Client: What is the starting design, and how does it sit on its target?

Consultant: It is a 71-residue minibinder against a bacterial DNA-binding protein of the MmcQ/YjbR family. All structures and binding effects here are predicted, not measured.

Client: The target sequence is: MPRLKPLTRLRRLCLALPDAHEVEAWGAPTFRVKNRIFAMYAQPDNHHGAGREGVWIKAHAENQRLMVRAEPKRYFVPPYVGPKGWVGVFLDGPPAVDWETLGELLRDAWVATAPAKLRGRA

The starting binder is: MEEFLKKLINRAKELKEEGKSPEEIVDSLSMMVAIEEMSLDENVSDEEAKFLDILQKKLEKLKKIIRFFSQ

Predicted complex (target, then binder):
Amino acid sequence: MPRLKPLTRLRRLCLALPDAHEVEAWGAPTFRVKNRIFAMYAQPDNHHGAGREGVWIKAHAENQRLMVRAEPKRYFVPPYVGPKGWVGVFLDGPPAVDWETLGELLRDAWVATAPAKLRGRA
Amino acid sequence: MEEFLKKLINRAKELKEEGKSPEEIVDSLSMMVAIEEMSLDENVSDEEAKFLDILQKKLEKLKKIIRFFSQ
Repeated sequence: MPRLKPLTRLRRLCLALPDAHEVEAWGAPTFRVKNRIFAMYAQPDNHHGAGREGVWIKAHAENQRLMVRAEPKRYFVPPYVGPKGWVGVFLDGPPAVDWETLGELLRDAWVATAPAKLRGRA
Repeated sequence: MEEFLKKLINRAKELKEEGKSPEEIVDSLSMMVAIEEMSLDENVSDEEAKFLDILQKKLEKLKKIIRFFSQ
């Protein structure tokens, strides 16, 4: 199995989505389609003192609640945007990141964010 | 939009009073803008999204200027 840094692997998953691009804001890369954010990387030392490496992903509030309740070592409610239905995913284990599930979450976030015209290409 | 600009200015003043560097202040403001963009996804107008994008680009430019003078 490849032993890539979490951010490197996250970039690969996000940028493989149609028309996705990265806007690097010092310490908090954002991943966007048509300039709308579907995911934001969160460094442990730059984001509200949480001490954990993560990614904030656009989701639905009901799914966020179920995921966090079921697997609180993998998922969390991110600050500020949690009430808007975003879900946080820990990247710095344990447990090891489930990259297949993360890829599905990122694809779903892209679908929720992308214009209807682009959704047929994903 | 004008209320969000007031929040940014007030936050910059607080960080300056806390002794944060110009780079730390710009990083914090950039994070605030990104969070605001994420918060607007459900009912965002194109005008609000464009406004926030302009702010983010201005902060990126300011950060480049700060870095240039710190070398």

Consultant: The binder leans on its second helix, where Met38 nestles among target Ile37, Met40, Trp56, Val81 and Trp86, and Glu37 forms a salt bridge with target Arg32. The following loop reaches target Arg36, and the third helix meets target Asn35.

Client: What does lysine 50 to aspartate do?

Consultant: It is expected to enhance affinity, and this variant becomes the incumbent. Neither residue holds a steady target contact, but binder Asp53 gains a salt bridge with target Arg36. Extra negative charge may suit this basic region.

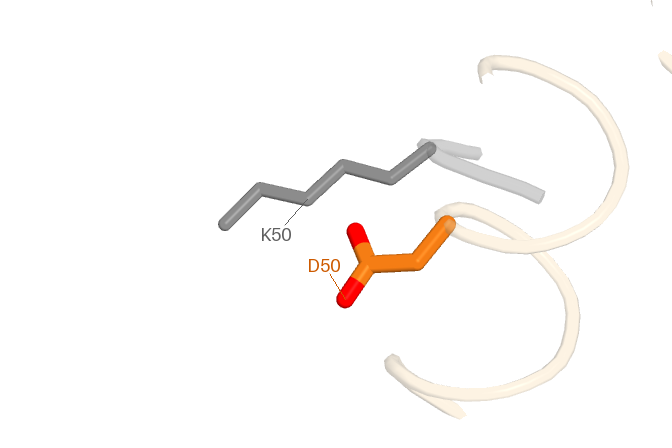
Lysine 50 to aspartate, with the old side chain gray and the new orange; target residues, otherwise blue, are too distant to appear. Dashes in these pictures mark polar contacts in a single prediction; the description keeps to bonds found in a majority of the models.

Client: And arginine 67 to phenylalanine?

Consultant: Predicted affinity is essentially unchanged, so the incumbent stays. Arginine only grazes target Trp26, and phenylalanine finds no lasting partner. The binder shifts, trading some contacts with Trp26 for others.

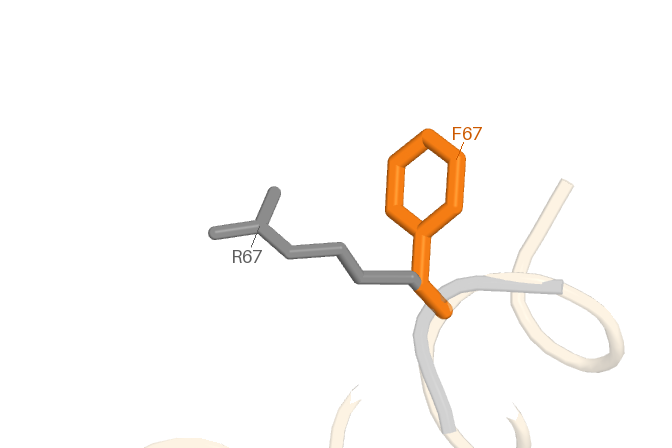
Arginine 67 to phenylalanine, with the old binder overlaid on the new pose and no target residue nearby.

Client: Lysine 57 to aspartate?

Consultant: That swap is expected to reduce affinity. Lysine brushes target Asn35, while aspartate has no stable contact. The binder moves and loses salt bridges to target Lys84 and Arg36, so added negative charge is no general remedy.

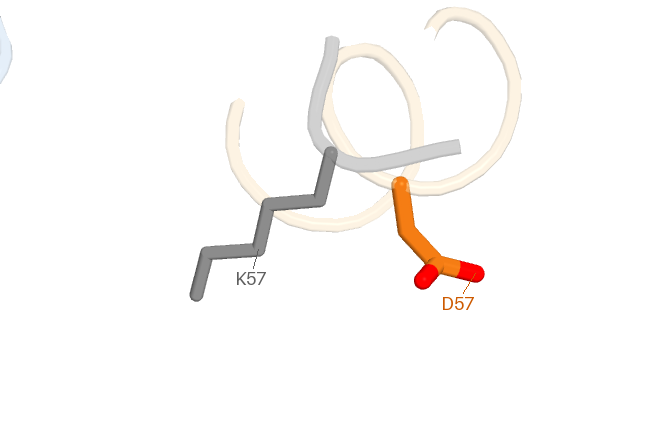
Lysine 57 to aspartate, with the old binder overlaid on the new pose and no target residue nearby.

Client: What about methionine 31 to leucine with alanine 34 to valine?

Consultant: The pair is expected to enhance affinity and is carried forward. In a shifted pose, position 31 leaves target Ala28, Met40 and His48 for Trp26 and Tyr80, and Val34 also rests on Trp26. Branched hydrophobic side chains plausibly fit these rings well, though neither swap can be credited alone.

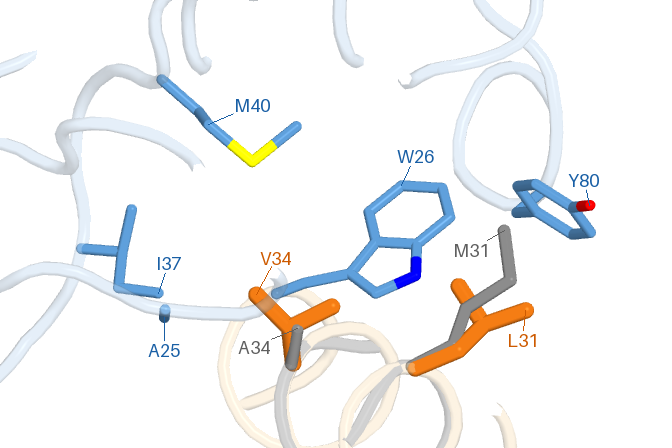
Methionine 31 to leucine and alanine 34 to valine near target Trp26 and Tyr80, with the old binder overlaid on the new pose.

Client: Glutamate 37 to tryptophan, plus serine 45 to lysine?

Consultant: A large reduction in affinity is expected. Tryptophan lies against target Arg32 and Ile37 and hydrogen-bonds to the backbone of target Asn35, but the salt bridge to Arg32 is gone. Position 45 skims target Arg36 either way. Lost charge pairing and a lysine near arginine could both contribute.

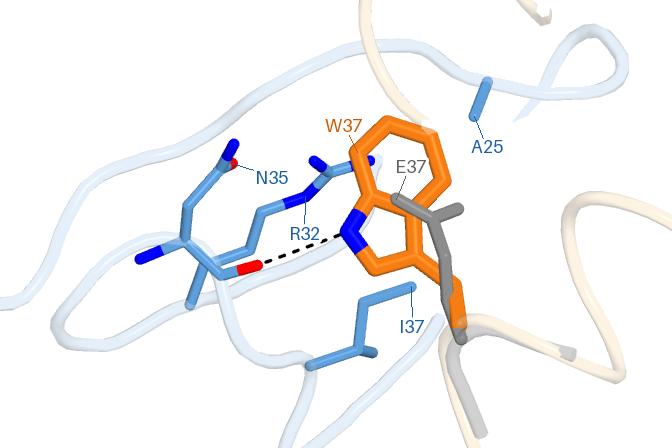
Glutamate 37 to tryptophan beside target Arg32, Asn35 and Ile37.

Client: How does glutamate 42 to tyrosine fare?

Consultant: Here it is expected to reduce affinity. A salt bridge with target Arg119 gives way to packing against target Arg36 and Thr113. Binder Val44 and Ala49 lose their hold on Arg36, suggesting that the ring displaces them.

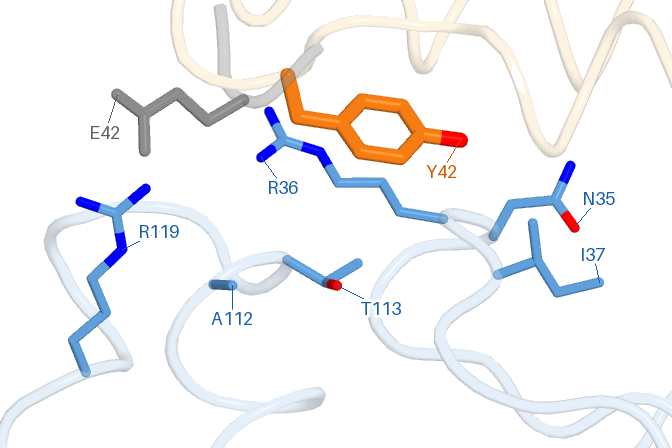
Glutamate 42 to tyrosine among target Arg36, Thr113 and Arg119.

Client: Glutamate 42 to glutamine, with glutamine 56 to aspartate?

Consultant: Together they are expected to reduce affinity sharply. Gln42 touches target Ala112 and Thr113 and hydrogen-bonds to Arg119 in place of the salt bridge, while position 56 loses target Ala25. The binder shifts, breaking the salt bridge between its Asp46 and target Arg36.

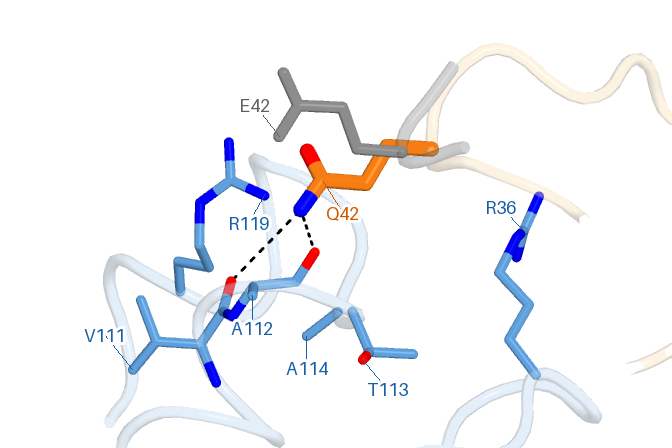
Glutamate 42 to glutamine near target Ala112, Thr113 and Arg119.

Client: Leucine 31 to lysine and alanine 49 to threonine?

Consultant: This variant is expected to reduce affinity. Lysine keeps target Trp26 and Tyr80 and even hydrogen-bonds to the latter, but Thr49 hardly reaches target Arg36, against which alanine packs. The pose moves, and the third helix loses contacts with target Asn35 and Arg32, perhaps outweighing the new bond.

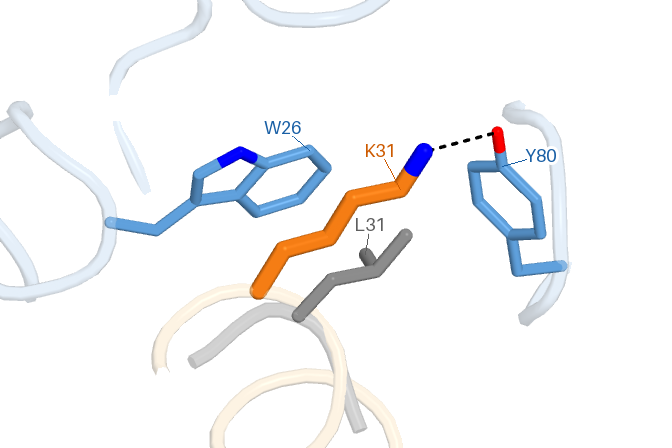
Leucine 31 to lysine beside target Trp26 and Tyr80.

Client: Methionine 38 to asparagine, with leucine 40 to tyrosine?

Consultant: Expected affinity drops steeply, and no reliable binding arrangement emerges. Binder Leu40 only grazes target Lys58, whereas Met38 fills the hydrophobic pocket around target Trp56 and Trp86. A short, polar asparagine probably fills it poorly, though the tyrosine may share the blame.

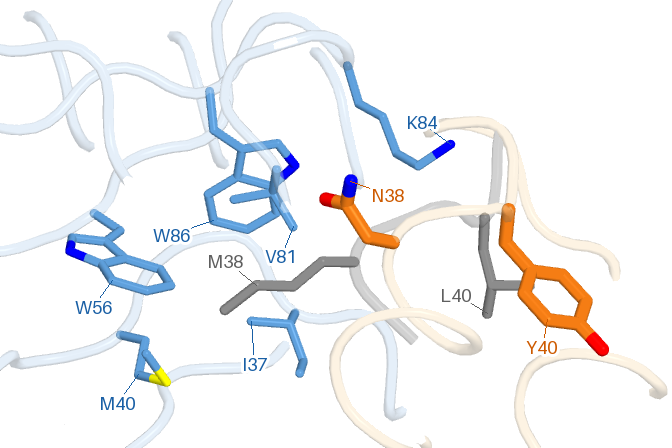
Methionine 38 to asparagine and leucine 40 to tyrosine, overlaid on the earlier pose near target Met40, Trp56 and Trp86.

Client: Isoleucine 35 to phenylalanine?

Consultant: The swap is expected to reduce affinity. The ring extends contact from target Tyr80 to Trp56 and Val81, but binder Leu31 loses Tyr80 and Val34 loses target Trp26. Its bulk may unsettle these neighbors.

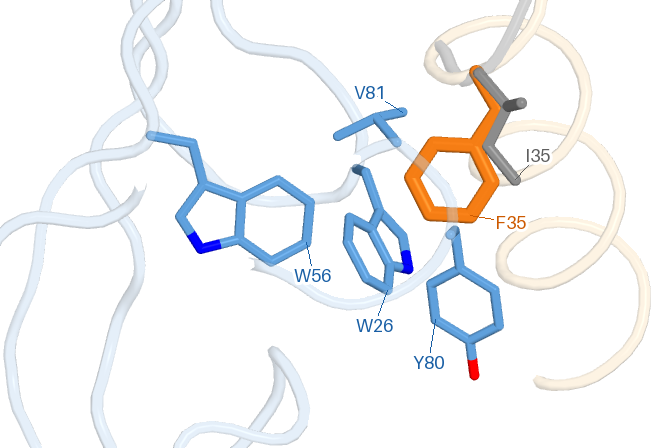
Isoleucine 35 to phenylalanine near target Trp56, Tyr80 and Val81.

Client: Valine 44 to serine, together with glutamine 56 to arginine?

Consultant: Enhanced affinity is expected, making this the incumbent. Ser44 keeps the backbone hydrogen bond to target Arg36 without valine's packing. Arg56 retains target Ala25 but brings like charge near target Arg32. Those contacts don't explain the gain; new hydrogen bonds from binder Met38's backbone to target Lys58 and from binder Ser39 to target Lys84 might.

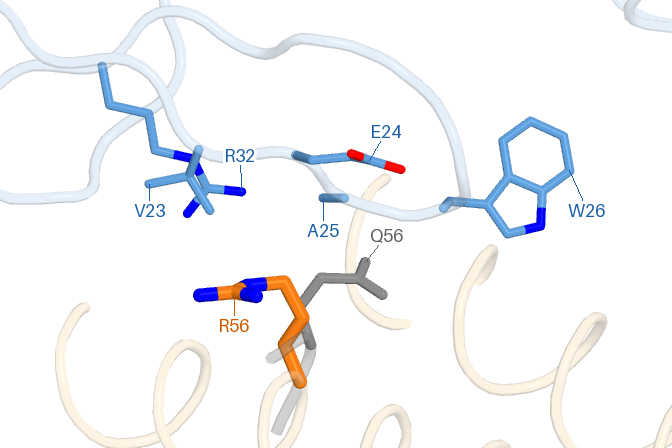
Glutamine 56 to arginine near target Val23, Ala25 and Arg32.

Client: Methionine 38 to arginine and leucine 40 to isoleucine?

Consultant: They are expected to reduce affinity greatly, leaving no dependable pose. In the incumbent, Met38 occupies the pocket, while Leu40 lies against target Arg36 and bonds through its backbone to target Lys58. Burying a charge is the likelier problem, but the swaps aren't separated.

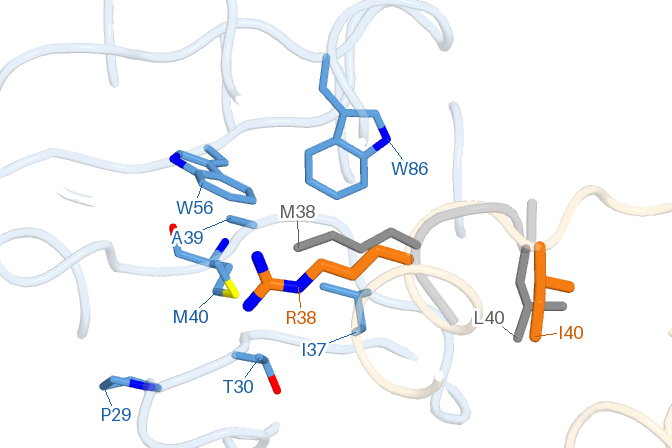
Methionine 38 to arginine and leucine 40 to isoleucine, overlaid on the earlier pose near target Ile37, Met40 and Trp56.

Client: Aspartate 46 to glutamate, with alanine 49 to methionine?

Consultant: Affinity is expected to fall. Methionine packs against target Arg36, which alanine only brushes, but Glu46 fails to keep aspartate's salt bridge to it. That pairing may need the right reach as well as the right charge.

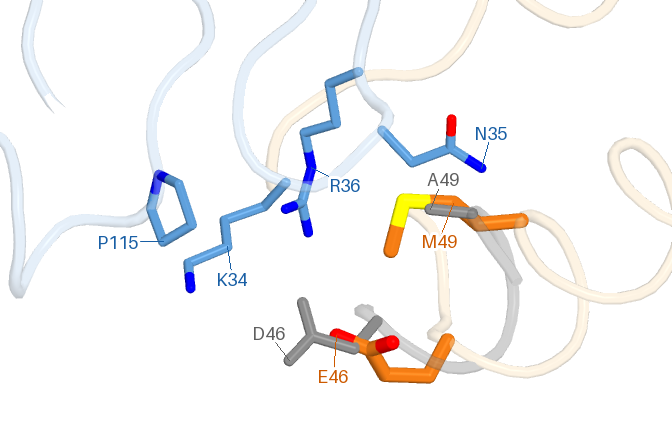
Aspartate 46 to glutamate and alanine 49 to methionine near target Asn35 and Arg36.

Client: What about glutamate 42 to tyrosine on the present incumbent?

Consultant: Now it is expected to enhance affinity, and it is kept. The salt bridge to target Arg119 goes, but tyrosine packs against Arg119 and target Ala112, and its backbone bonds to Ala112 as well as Thr113. The ring no longer settles on target Arg36; presumably the swaps at binder positions 44 and 56 have changed its surroundings.

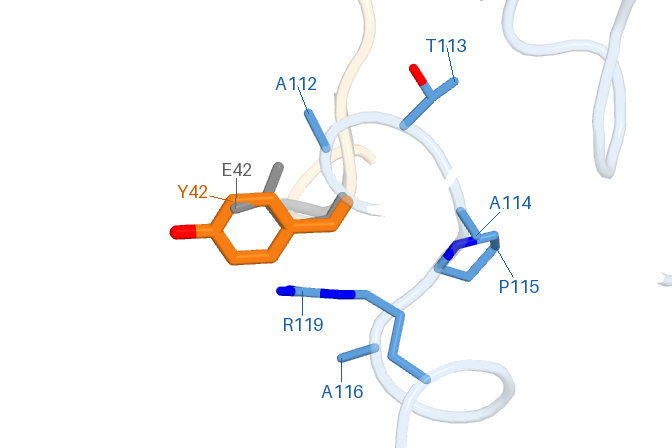
Glutamate 42 to tyrosine beside target Ala112, Thr113 and Arg119.

Client: Leucine 31 to methionine, plus aspartate 53 to tyrosine?

Consultant: The combination is expected to reduce affinity. Methionine keeps target Trp26 and Tyr80, and Tyr53 adds target Val23 to its Asn35 contact. However, binder Arg56 loses Val23, possibly to the ring, and binder Asp27 loses its hydrogen bond to Trp26.

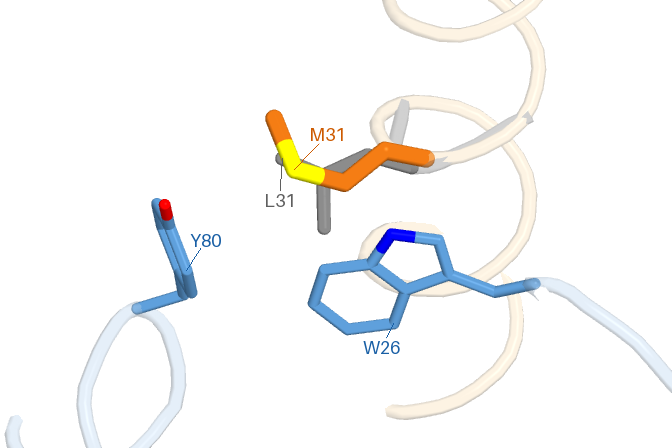
Leucine 31 to methionine beside target Trp26 and Tyr80.

Client: Isoleucine 35 to tyrosine?

Consultant: Reduced affinity is expected. Both residues touch target Tyr80 and Val81, but binder Leu31 loses Tyr80, as it does with phenylalanine. An aromatic ring seems too bulky here.

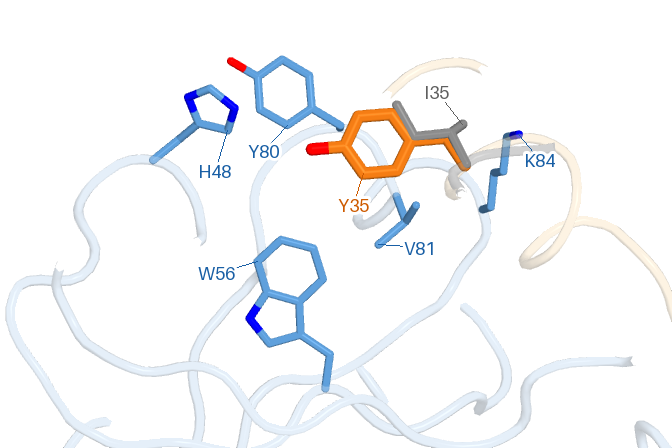
Isoleucine 35 to tyrosine near target Tyr80 and Val81.

Client: Aspartate 46 to asparagine and alanine 49 to serine?

Consultant: These are expected to reduce affinity substantially. Neutral asparagine forfeits the salt bridge to target Arg36, and serine loses alanine's light touch on target Lys34, Asn35 and Arg36. The binder shifts, consistent with Asp46 helping to hold it in place.

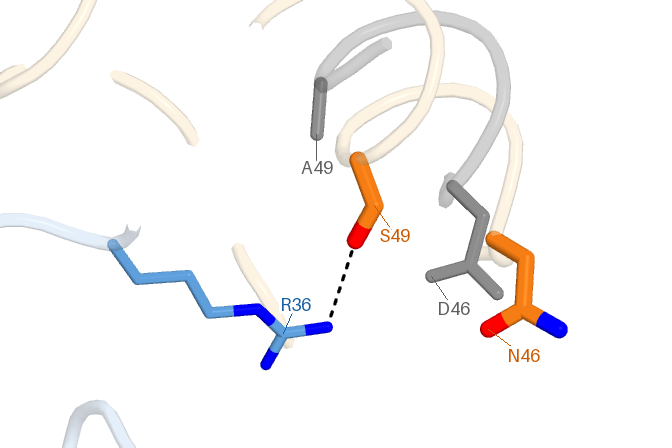
Aspartate 46 to asparagine and alanine 49 to serine near target Arg36, with the old binder overlaid on the new pose.

Client: Valine 34 to isoleucine, with leucine 40 to histidine?

Consultant: A large loss of affinity is expected. Isoleucine keeps target Ala25 and Trp26 and adds Ile37, which binder Glu37 loses. Histidine gives up leucine's packing on target Arg36 and its backbone bond to Lys58. Either crowding in the helix or a loosened loop could be responsible.

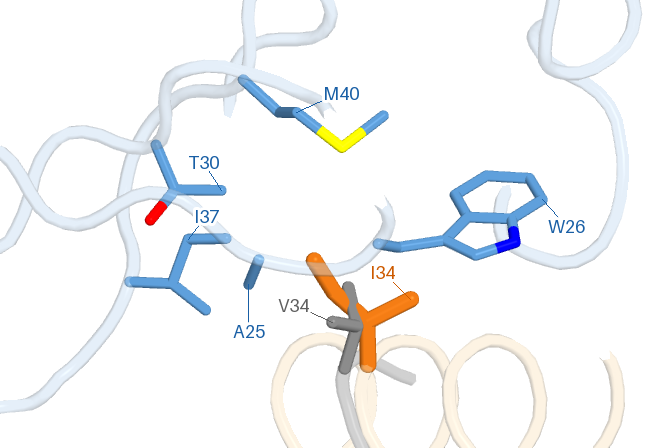
Valine 34 to isoleucine near target Ala25, Trp26 and Ile37.

Client: Arginine 56 to leucine?

Consultant: It is expected to reduce affinity, despite removing the like charge near target Arg32. Leucine keeps target Ala25 but not Val23, so arginine's length may matter more than its charge.

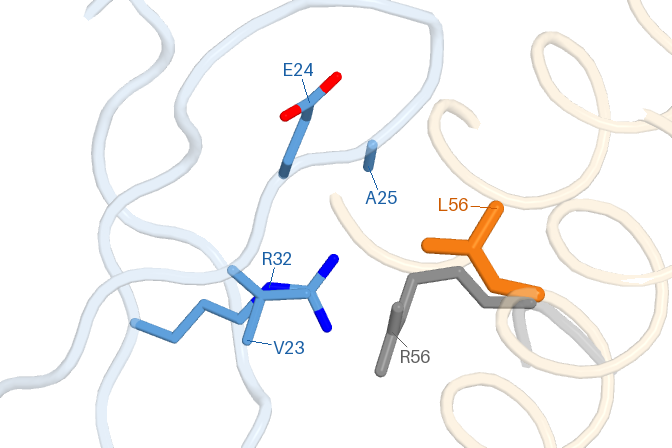
Arginine 56 to leucine near target Val23, Ala25 and Arg32.

Client: Which design comes out best overall?

Consultant: The incumbent carrying Leu31, Val34, Tyr42, Ser44, Asp50 and Arg56. It is expected to enhance affinity greatly over the start, with a confidently predicted interface.

Its sequence is: MEEFLKKLINRAKELKEEGKSPEEIVDSLSLMVVIEEMSLDYNSSDEEADFLDILRKKLEKLKKIIRFFSQ

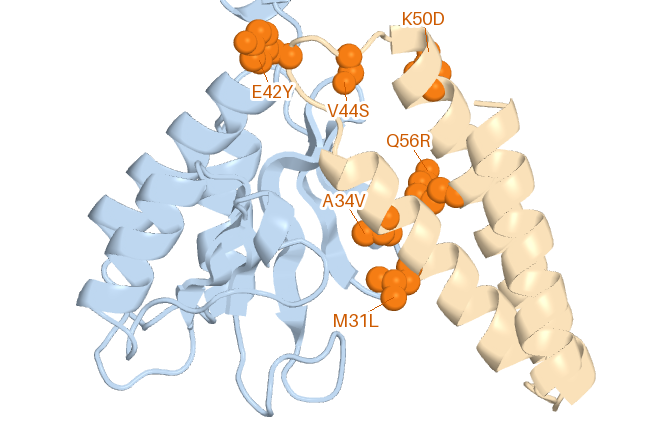
The final complex, with the target pale blue, the binder pale orange and side chains that differ from the start as orange spheres.

Client: So what does this target want from a binder?

Consultant: The predictions favor methionine at binder position 38, in the pocket formed by target Ile37, Met40, Trp56, Val81 and Trp86. Beside it, they favor the branched hydrophobic Leu31, Val34 and Ile35 against target Trp26 and Tyr80, with binder Glu37 and Asp46 pairing with target Arg32 and Arg36.

In the loop, they favor Leu40 against target Arg36 and, once Ser44 and Arg56 are present, Tyr42 against target Ala112 and Arg119. In the third helix, they prefer aspartate at 50 and a long side chain at 56. They disfavor rings at 35, aspartate at 57, and variants that put polar residues at 38 or break the salt bridges at 37 and 46, though those last lessons come from paired swaps.